Worked Trials in Binder Design: An Antibody Fv Against a SPASM Domain

Target, the 4Fe4S-binding SPASM domain-containing protein from Sulfolobaceae: MDTDILYSRIPIPTNWGEVGLVIAPNGDIYPGSEATSIPLSKLGNIKNDSLVEIWFSNPLLNKIRSLSFLREPCKSCEVKKLCRGGFRFNAYITKNDLFAPDPSCQLVKDYIGKS
Starting antibody Fv (H: is the heavy chain, L: the light chain, each numbered sequentially): VH: EVQLVESGGGLVQPGGSLRLSCAASGFTSDNAFMHWVRQAPGKGLEWVSAILLNGGFTYYADSVKGRFTISRDNSKNTLYLQMNSLRAEDTAVYYCARGSDDDYDNPGVMAVWGQGTLVTVSS VL: DIQMTQSPSSLSASVGDRVTITCQASQDIIDFLNWYQQKPGKAPKLLIYDAYELHTGVPSRFSGSGSGTDFTFTISSLQPEDIATYYCQQAFNLPLTFGQGTKVEIK

Computed backbone of the complex, before any changes:
């Protein structure tokens, strides 16, 4: 794998389910700071929910962490474990779909253009 | 092959208690929830309780919270449902269910079910 | 709690017919929706998970689609062995909740 080509061609990787959780001022819990503008990504609220339980049992986090949400071309992509499907915010704001391929990825653009 | 077998159902008076068991075999992973799901005669399915096998966190439907307790034995091969203060509306077939070993990332996917055990709460 | 509304409550169809069942969630559940088949006197059987993923060993005449709040389950060509009650179930939030079921019969 050519590292220079890799870094110039992949979007910002998702780190949801990998590095931590974000608690908004109202106590709502999210998978990342950018996720606070995505109501559907809300994982719970600190007043009622355990962070440890959310980390291990939340279905959105588990699906993102396992990469089982990936669709073609990302499902078969050689660098899927590094890219992890790209930036979930880009997928959401562009496609209204948390699990869509990141449209900022050139491989994704090429795949969509062919189909 | 993977299997779940429930036992412990029977006839009990209102206010009484029963303990259901679910024997699990053939599973190779602890990364799943185990569930109790019940079905009243002629009615649909109702989720009752779950335990996350990894970590032991437990969850209950509001209708049973405080009366039922889900647990596992030390071998982690048997799931229990301790049912106290039983009511007529608890009459149902109780199923044990679980996710598969490695194909699902959602704890609420119930790929394997037992045959069910009937609980009748009647005077 | 997330309420799941199935439609219709029952249907009759001929062998070979295309059968469609719908399920509506009271809030957006992304694609965390499962479909089960239950034959009389038997335990439920998982057919489809995550709205569209066919469980291992399930015949390809079964399919699912949808996301958000509106979901569809389809049997492309009804077979005699498909007589059963079908349930949708959301797996987005606890408590897990099922639709009321759809009974499928042969005409």
């Amino acid at each position: 794998m050519d590292t220079d080509i890799l870094y110039s061609r992949i979007p910002i990787p998702t780190n949801w389910g990998e590095v931590g959780l974000v608690i908004a001022p109202n106590g709502d819990i999210y998978p990342g700071s950018e996720a606070t503008s995505i109501p559907l990504s809300k994982l719970g609220n600190i007043k009622n929910d355990s962070l440890v339980e959310i980390w291990f049992s939340n279905p959105l986090l588990n699906k993102i962490r396992s990469l089982s949400f990936l669709r073609e071309p990302c499902k078969s992509c050689e660098v899927k474990k590094l890219c992890r499907g790209g930036f979930r915010f880009n997928a959401y704001i562009t496609k209204n779909d948390l699990f869509a391929p990141d449209p900022s990825c050139q491989l994704v653009k090429d795949y969509i253009g062919k189909s | 092959e993977v299997q779940l077998v429930e036992s412990g159902g029977g006839l009990v008076q209102p206010g009484g208690s029963l303990r259901l068991s679910c024997a699990a075999s053939g599973f190779t992973s602890d990364n799943a929830f185990m569930h109790w799901v019940r079905q009243a005669p002629g009615k649909g399915l109702e989720w009752v309780s779950a335990i996350l096998l990894n970590g032991g966190f437990t969850y209950y439907a509001d209708s049973v919270k405080g009366r039922f307790t889900i647990s596992r034995d030390n071998s982690k091969n048997t799931l229990y449902l301790q049912m106290n203060s039983l009511r007529a509306e608890d009459t149902a077939v109780y199923y044990c269910a679980r996710g598969s070993d490695d194909d699902y990332d959602n704890p609420g996917v119930m790929a394997v079910w037992g045959q069910g055990t009937l609980v009748t709460v009647s005077s | 709690d997330i309420q799941m509304t199935q439609s219709p409550s029952s249907l009759s169809a001929s062998v070979g017919d295309r059968v469609t069942i719908t399920c509506q969630a009271s809030q957006d559940i992304i694609d965390f929706l499962n479909w089960y088949q239950q034959k009389p006197g038997k335990a439920p059987k998982l057919l489809i998970y995550d709205a569209y993923e066919l469980h291992t060993g399930v015949p390809s005449r079964f399919s699912g689609s949808g996301s958000g709040t509106d979901f569809t389950f389809t049997i492309s060509s009804l077979q005699p062995e498909d007589i059963a009650t079908y349930y949708c179930q959301q797996a987005f939030n606890l408590p897990l909740t099922f639709g009321q079921g759809t009974k499928v019969e042969i005409k």

All structures here, and every verdict on whether a change helps or hurts binding, come from computation; no experiment has checked them.

Trial 1. Problem: Two replacements fall in the third heavy-chain loop (CDR-H3) and two in the light chain's first and second loops: H:Asp105→Gly / H:Asn106→Ile / L:Ile30→Phe / L:Asp50→Ser. Does the set improve on the starting design, which is the current lead?
Solution: The variant is predicted to bind far worse, so the lead stays. In the lead, H:Asp105 packs against target Asn62 and Lys63 and hydrogen-bonds to target Ser66 and Ser68, L:Ile30 packs on target Leu40 and Phe99, and L:Asp50 forms a salt bridge with target Lys63. H:Asn106 only grazes target Pro59. The model cannot place the variant dependably, so its new contacts are unknown. One likely factor is charge: neither glycine nor serine can offer Lys63 a negative partner. The four effects cannot be separated.

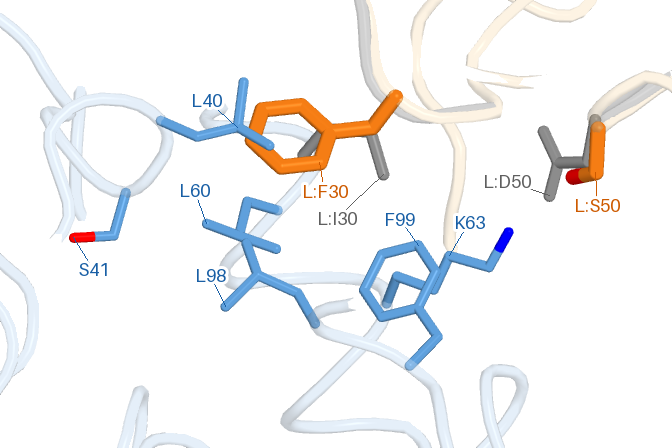
L:Ile30→Phe and L:Asp50→Ser, with the variant laid onto the earlier pose: old side chains gray, new ones orange, and target residues, including Leu40, Lys63 and Phe99, blue. Throughout, dashed lines are the polar contacts of just the one model drawn; the discussion ignores those that don't recur across predictions.

Trial 2. Problem: L:Tyr52→Trp enlarges an aromatic side chain in CDR-L2. Does the extra size matter?
Solution: Hardly; the variant scores level with the current lead, which is kept. L:Tyr52 has only a marginal contact with target Arg71, and L:Trp52 has no lasting one. The position probably sits too far toward the edge of the interface for its side chain to count for much.

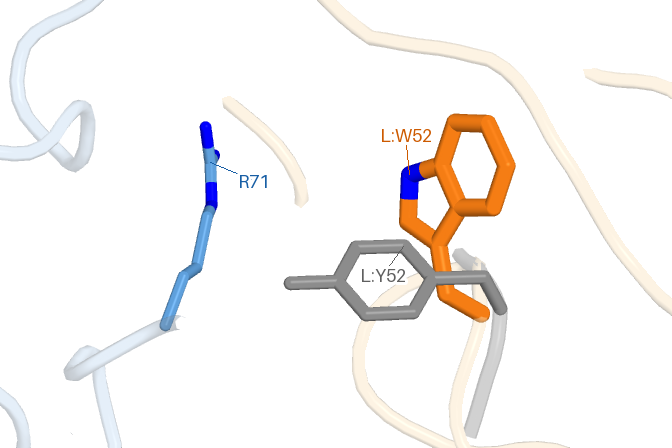
L:Tyr52→Trp, drawn with target Arg71.

Trial 3. Problem: L:Asp28→Trp puts a large aromatic ring in place of a small acid in CDR-L1. Is this single replacement an improvement?
Solution: By the model, the variant is much less likely to bind, and the lead is unchanged. L:Asp28 packs on target Leu40, whereas the tryptophan variant has no pose that can be trusted. Because nothing else changes, the loss belongs to this replacement. Sheer bulk is a plausible cause, although the contacts cannot confirm it.

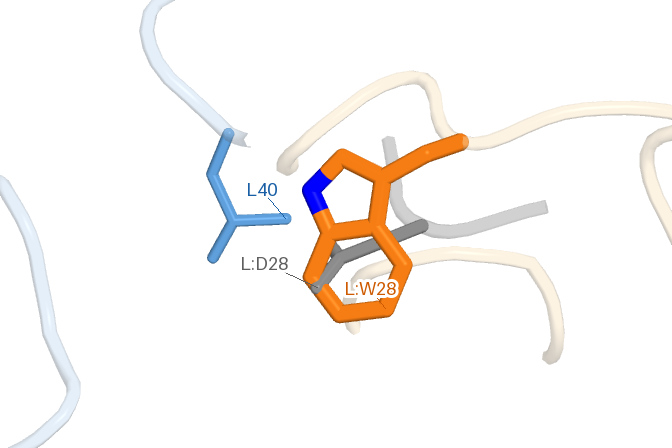
L:Asp28→Trp, drawn with target Leu40.

Trial 4. Problem: Four loops change at once, in CDR-H2, CDR-H3, CDR-L1 and CDR-L2: H:Phe57→Tyr / H:Asn106→Ser / L:Ile30→Thr / L:Tyr52→Phe. Do these mostly modest swaps add up to a gain?
Solution: They are predicted to bind much more weakly, and the lead stays. Before the change, H:Phe57 packs on target Val52 and Glu53, and L:Ile30 on target Leu40 and Phe99; H:Asn106 and L:Tyr52 make only marginal contacts. The variant's placement is unreliable. Threonine is smaller and more polar than isoleucine, which may suit Leu40 and Phe99 less well, but the combination does not isolate it.

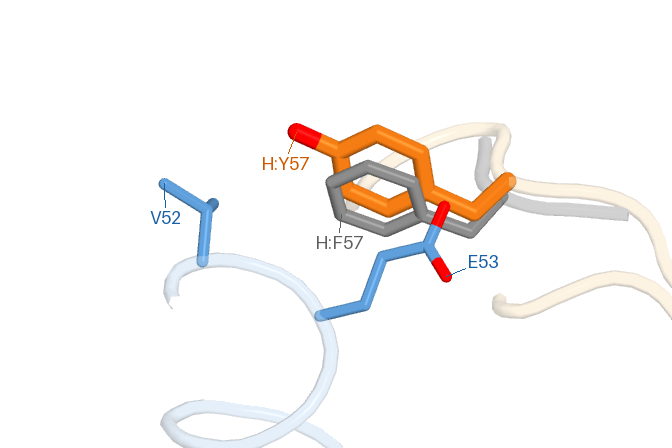
H:Phe57→Tyr, laid onto the earlier pose, with target Val52 and Glu53.

Trial 5. Problem: All four replacements are in the light chain, two in CDR-L1 and one each in CDR-L2 and CDR-L3: L:Ile30→Phe / L:Phe32→Val / L:Tyr52→Asp / L:Phe92→Met. Can the light chain absorb them?
Solution: Apparently not, since the variant scores far below the current lead, which is retained. L:Phe32 has the broadest contact of the four, packing on target Pro59, Leu60, Lys63 and Phe99. L:Ile30 covers Leu40 and Phe99, while L:Tyr52 and L:Phe92 touch the target only lightly. No credible pose replaces these contacts. Valine is smaller than phenylalanine and probably covers less of that surface, though the other changes may share the blame.

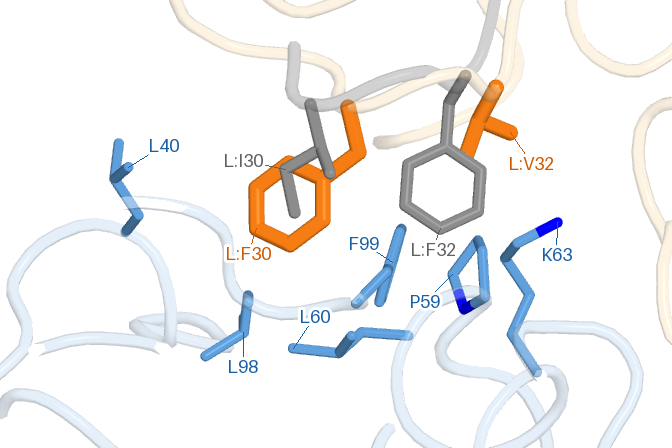
L:Ile30→Phe and L:Phe32→Val, with target residues including Leu40, Pro59, Leu60, Lys63 and Phe99.

Trial 6. Problem: The set is H:Phe57→His / H:Pro107→Gln / L:Ile30→Tyr / L:Ala91→Trp, spread over CDR-H2, CDR-H3, CDR-L1 and CDR-L3. Does it bind better?
Solution: It is predicted to bind far worse, and the lead carries on. H:Phe57 packs on target Val52 and Glu53 and L:Ile30 on target Leu40 and Phe99, while H:Pro107 and L:Ala91 sit at the margins of the contact. The model settles on no trustworthy arrangement for the variant. The large gain in size at L:91 may crowd the interface, but the responsible replacement is not identified.

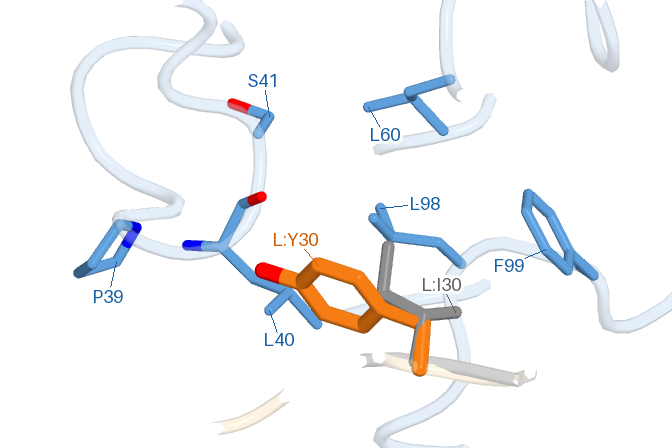
L:Ile30→Tyr, laid onto the earlier pose, with target residues including Leu40, Leu60 and Phe99.

Trial 7. Problem: Two heavy-chain and two CDR-L1 replacements are combined: H:Phe57→Tyr / H:Asp105→Asn / L:Asp31→Gly / L:Phe32→Pro. What happens to predicted binding?
Solution: It drops sharply, and the lead is untouched. L:Asp31 forms a salt bridge with target Lys63 and packs on Phe99; H:Asp105 also lies against Lys63, and L:Phe32 packs nearby. H:Phe57 rests on target Val52 and Glu53. The variant has no reliable pose. Two acids near Lys63 become neutral, a likely contributor, although the proline and tyrosine changes are not ruled out.

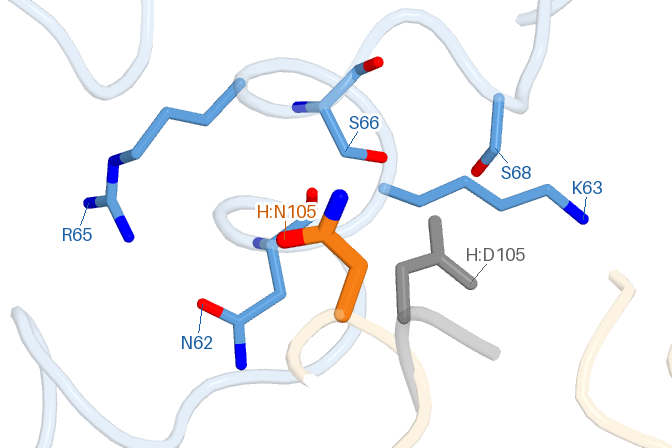
H:Asp105→Asn, laid onto the earlier pose, with target residues including Asn62, Lys63, Ser66 and Ser68.

Trial 8. Problem: H:Phe33→Pro / H:Asp105→Leu alters CDR-H1 and CDR-H3 together. Does losing both original side chains change the ranking?
Solution: No clear change: the pair comes out about equal to the current lead and is not adopted. H:Phe33 gives up its packing on target Ser57. H:Asp105 loses its contacts with Lys63, Ser66 and Ser68, and H:Leu105 keeps a hydrogen bond to target Asn62 through its backbone. H:Leu53 now packs on target Phe56, while L:Phe32 loses Phe99. These gains and losses may roughly offset each other; either way, an acid at H:105 does not look indispensable.

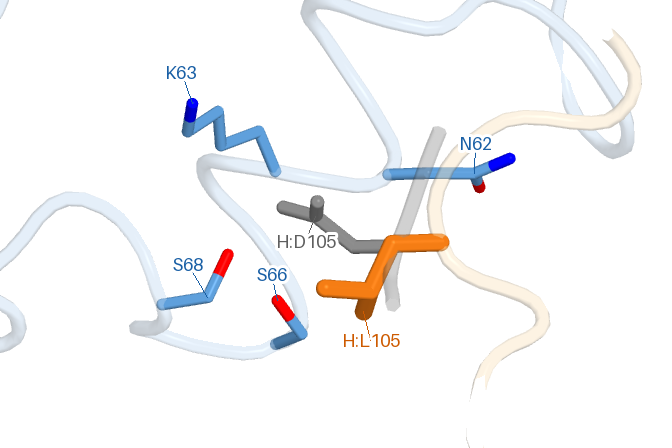
H:Asp105→Leu, with target Asn62, Lys63, Ser66 and Ser68.

Trial 9. Problem: H:Phe57→Lys / H:Pro107→Ala brings a positive charge into CDR-H2 and trims CDR-H3. Could lysine exploit the acid at target position 53?
Solution: The model says no: the pair is much less likely to bind, and the lead remains. H:Phe57 packs on target Val52 and Glu53, and H:Pro107 lightly touches Ser57 and Asn62. No firm pose shows a lysine contact with Glu53. Exchanging an aromatic ring for a charged chain may cost packing on Val52, but the alanine change clouds the reading.

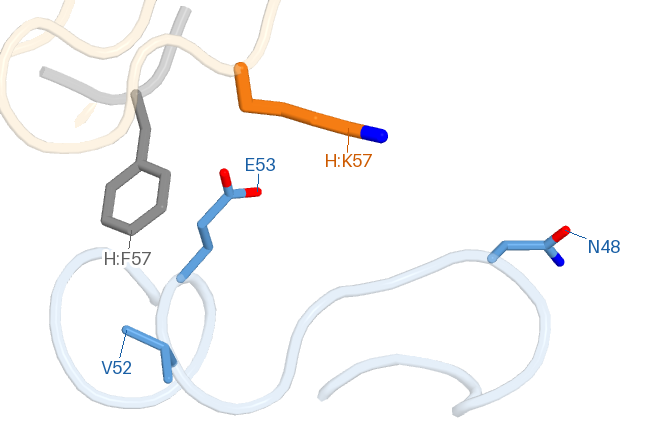
H:Phe57→Lys, with target Asn48, Val52 and Glu53.

Trial 10. Problem: H:Leu52→Phe / H:Asp105→Gln adds a ring in CDR-H2 and removes a charge in CDR-H3. Is the pair better than the current lead?
Solution: Yes, it is predicted to bind better and becomes the new lead, carrying both replacements forward. H:Leu52 merely brushes target Phe56 and Ser57, whereas H:Phe52 packs on both. H:Gln105 keeps only a slight contact with Asn62, but neighboring H:Tyr104 now packs on Asn62, Lys63 and Ser66. L:Phe32 loses Phe99. The added aromatic contact probably helps, though the two replacements are not tested apart.

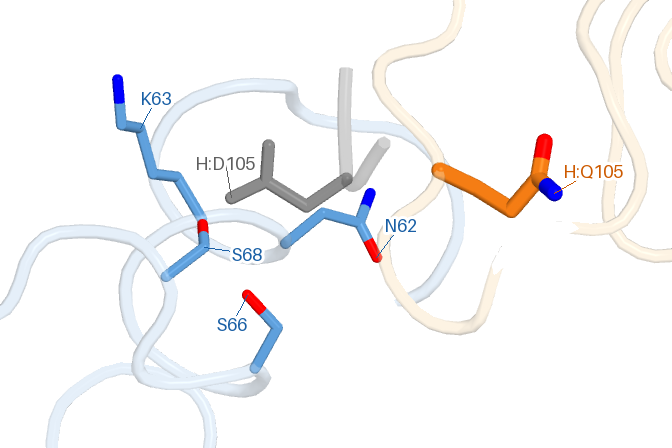
H:Asp105→Gln, with target Asn62, Lys63, Ser66 and Ser68.

Trial 11. Problem: Two heavy-chain tyrosines and two light-chain residues change: H:Tyr59→Asn / H:Tyr104→His / L:Phe32→Glu / L:Asp50→Thr. Can more polar side chains do the same work?
Solution: The variant scores far below the current lead, which stays. In that lead, H:Tyr59 hydrogen-bonds to target Glu53, H:Tyr104 packs on Asn62, Lys63, Ser66 and Ser68, L:Phe32 covers Pro59, Leu60 and Lys63, and L:Asp50 has its salt bridge with Lys63. The variant cannot be positioned with confidence. Threonine carries no charge to pair with Lys63, a probable loss, but it is one of four changes.

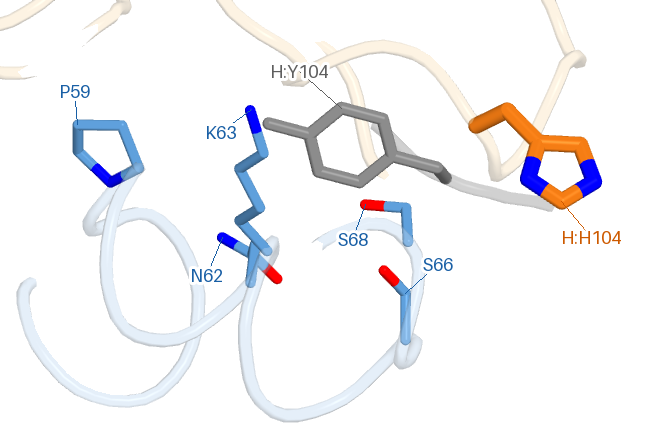
H:Tyr104→His, laid onto the earlier pose, with target Pro59, Asn62, Lys63, Ser66 and Ser68.

Trial 12. Problem: H:Phe33→Leu / H:Phe52→Leu / H:Asn106→Ser / L:Phe32→Asn removes three aromatic rings, and at H:52 restores the starting residue. Are the rings needed?
Solution: Together, it seems so: the variant is predicted to bind far more weakly, and the lead holds. H:Phe33 packs on target Ser57, H:Phe52 on Phe56 and Ser57, and L:Phe32 on Pro59, Leu60 and Lys63; H:Asn106 contributes little. The variant lacks a dependable pose. Losing so much aromatic surface is a reasonable explanation, without showing which ring matters most.

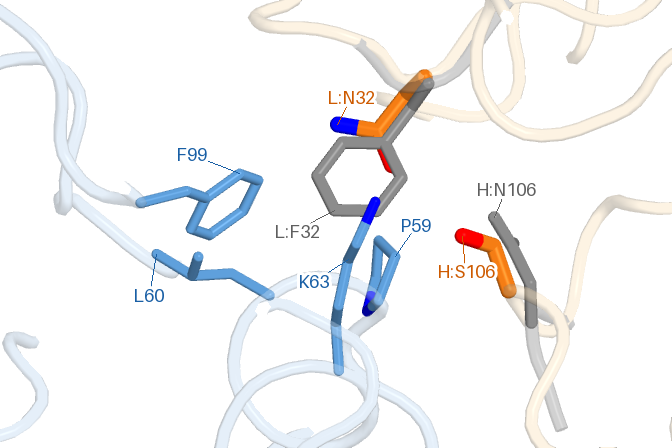
L:Phe32→Asn and H:Asn106→Ser, laid onto the earlier pose, with target Pro59, Leu60, Lys63 and Phe99.

Trial 13. Problem: H:Gly108→Tyr gives CDR-H3 a large side chain where it has none. Does it find a use?
Solution: It does, by the model: the variant scores above the current lead and replaces it, so H:Tyr108 is carried forward. H:Gly108 has no stable contact, while H:Tyr108 packs on target Pro59. H:Asn106 also gains Pro59, H:Phe52 gains Glu53, and H:Phe57 gains Ser50. H:Tyr104 gives up Asn62, Lys63 and Ser68. As a lone replacement, tyrosine earns the predicted gain, probably through its added aromatic surface.

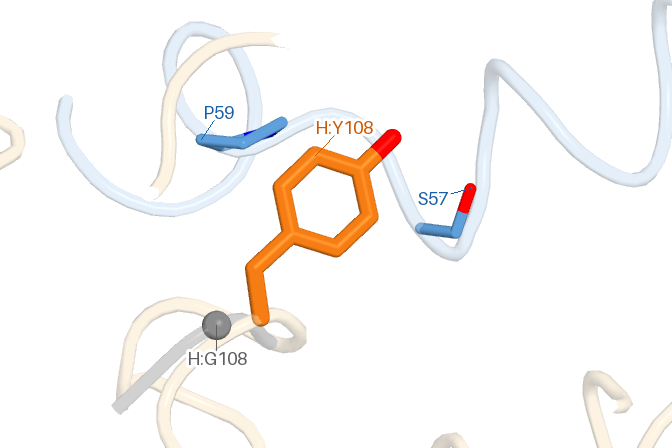
H:Gly108→Tyr, with target Ser57 and Pro59.

Trial 14. Problem: H:Tyr108→Asp / L:Asp28→Ser swaps the new ring for an acid and shrinks a CDR-L1 side chain. Does the pair hold up?
Solution: It is predicted to bind worse, so H:Tyr108 and L:Asp28 are kept. H:Tyr108's packing on target Pro59 gives way to H:Asp108 packing on and hydrogen-bonding to Asn62, and L:Ser28 has only a faint contact with Leu40. The whole pose shifts, with H:Tyr59 gaining a hydrogen bond to Ser57 and H:Phe52 losing Glu53. The new polar contact probably does not make up for the lost ring, though the serine may also contribute.

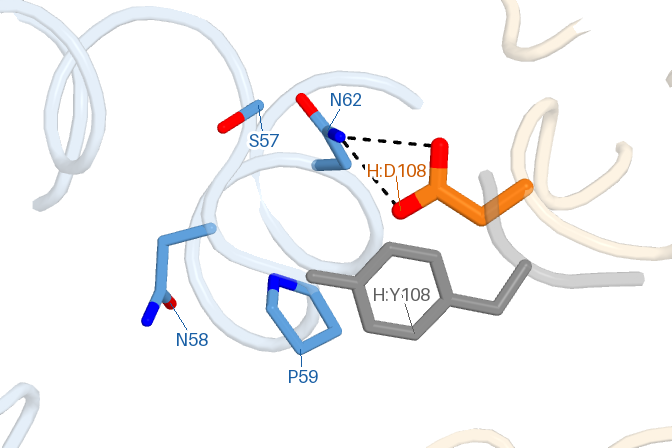
H:Tyr108→Asp, with the old binder laid onto the new pose and target Ser57, Asn58, Pro59 and Asn62 drawn.

Trial 15. Problem: One CDR-H2 and three CDR-H3 replacements arrive together: H:Phe57→Tyr / H:Ser100→Gly / H:Gln105→Tyr / H:Asn106→Arg. Is this set an advance?
Solution: It is predicted to bind more tightly and becomes the new lead, with all four carried forward. H:Tyr57 packs on target Ser50 and Val52, where H:Phe57 packs on Ser50 and Glu53. H:Tyr105 packs on Asn62, a contact H:Gln105 lacks, and H:Tyr104 regains Asn62, Lys63 and Ser68. H:Gly100 and H:Arg106 have no steady contact, and H:Phe52 loses Glu53 and Ser57. Extra tyrosine packing in CDR-H3 may explain the gain, but credit belongs to the set.

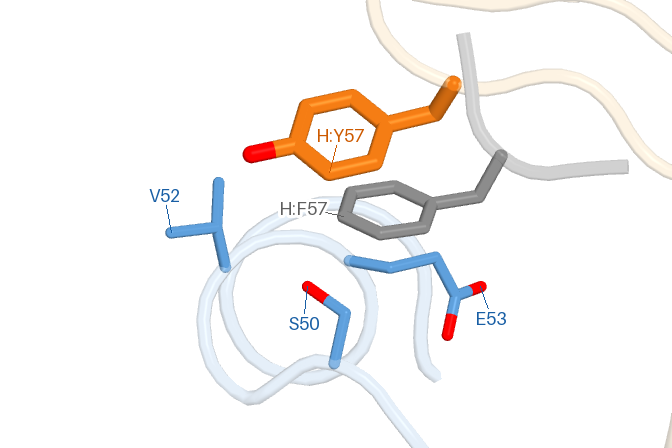
H:Phe57→Tyr, with target Ser50, Val52 and Glu53.

Trial 16. Problem: H:Tyr59→Lys / H:Tyr104→Asp / L:Ile30→Leu / L:Leu94→Tyr offers new charges to the target. Do they pay off?
Solution: Not overall: the variant scores below the current lead, which remains. H:Lys59 gains salt bridges with target Asp49 and Glu53, and L:Leu30 still packs on Leu40 and Phe99 as isoleucine does. L:Tyr94 adds only a slight touch on Glu53. H:Asp104, however, keeps none of H:Tyr104's packing on Asn62, Lys63, Ser66 and Ser68. That lost packing probably outweighs the new salt bridges, though the changes are not separated.

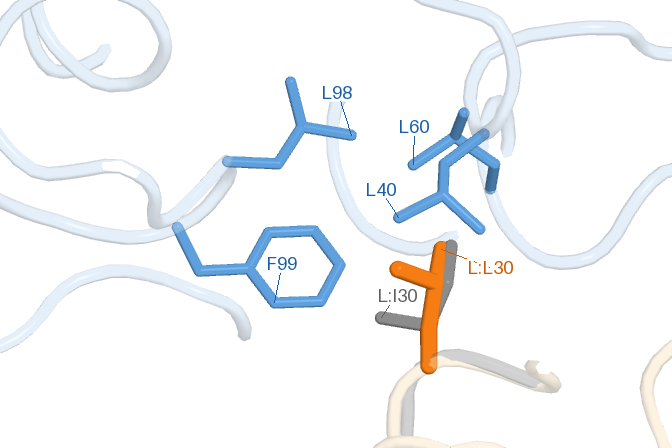
L:Ile30→Leu, with target Leu40, Leu60, Leu98 and Phe99.

Trial 17. Problem: H:Tyr104→Pro tests one CDR-H3 position by itself. How much rests on this tyrosine?
Solution: A great deal, by the model: the variant is predicted to bind far worse, and the lead keeps H:Tyr104. The tyrosine packs on target Asn62, Lys63, Ser66 and Ser68, whereas H:Pro104 just reaches Asn62. H:Tyr105 picks up Ser66 and H:Pro107 picks up Pro59, but H:Tyr108 loses its hydrogen bond to Glu53. Proline's smaller, non-aromatic side chain probably cannot replace the lost packing.

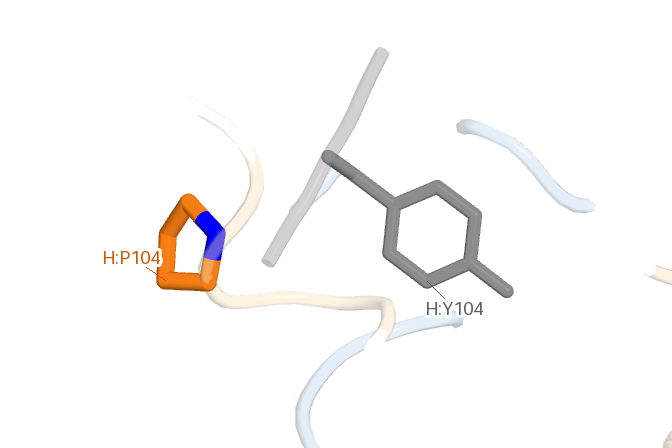
H:Tyr104→Pro, with the old binder laid onto the new pose; no target residue is close enough to be drawn.

The best design overall is the lead from trial 15, predicted to bind far better than the starting design. It carries H:Leu52→Phe / H:Phe57→Tyr / H:Ser100→Gly / H:Asp105→Tyr / H:Asn106→Arg / H:Gly108→Tyr, with the light chain unchanged.

Final design: VH: EVQLVESGGGLVQPGGSLRLSCAASGFTSDNAFMHWVRQAPGKGLEWVSAIFLNGGYTYYADSVKGRFTISRDNSKNTLYLQMNSLRAEDTAVYYCARGGDDDYYRPYVMAVWGQGTLVTVSS VL: DIQMTQSPSSLSASVGDRVTITCQASQDIIDFLNWYQQKPGKAPKLLIYDAYELHTGVPSRFSGSGSGTDFTFTISSLQPEDIATYYCQQAFNLPLTFGQGTKVEIK

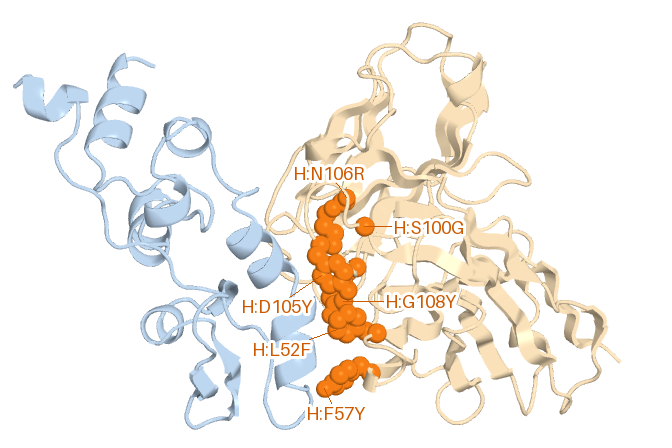
The whole final complex, with the target pale blue, the binder pale orange, and side chains that differ from the start shown as orange spheres.

What this target wants from a binder, as far as the predictions go, is an aromatic heavy chain beside a light chain left largely alone. The clearest evidence comes from single replacements. They favor tyrosine at H:108, against target Pro59, and at H:104, across Asn62, Lys63, Ser66 and Ser68; proline at H:104 is strongly disfavored. Phenylalanine at H:52, against Phe56, and tyrosine at H:57 and H:105 belong to improved designs, but always in company, and tyrosine at H:57 also appears in sets that fail. An acid at H:105 is dispensable, since glutamine and then tyrosine take its place in better designs.

On the light chain, the predictions favor keeping L:Asp31 and L:Asp50 as acids facing Lys63, L:Phe32 as an aromatic over Pro59 and Leu60, and L:Ile30 as a greasy residue against Leu40 and Phe99. Every set that changes them does worse, though none isolates them. L:Asp28 is best kept small, because tryptophan alone is heavily penalized there. L:52 matters little when tyrosine becomes tryptophan. Finally, new charges or hydrogen bonds are best not bought with aromatic packing: in the two sets that make that exchange in a readable pose, predicted binding falls.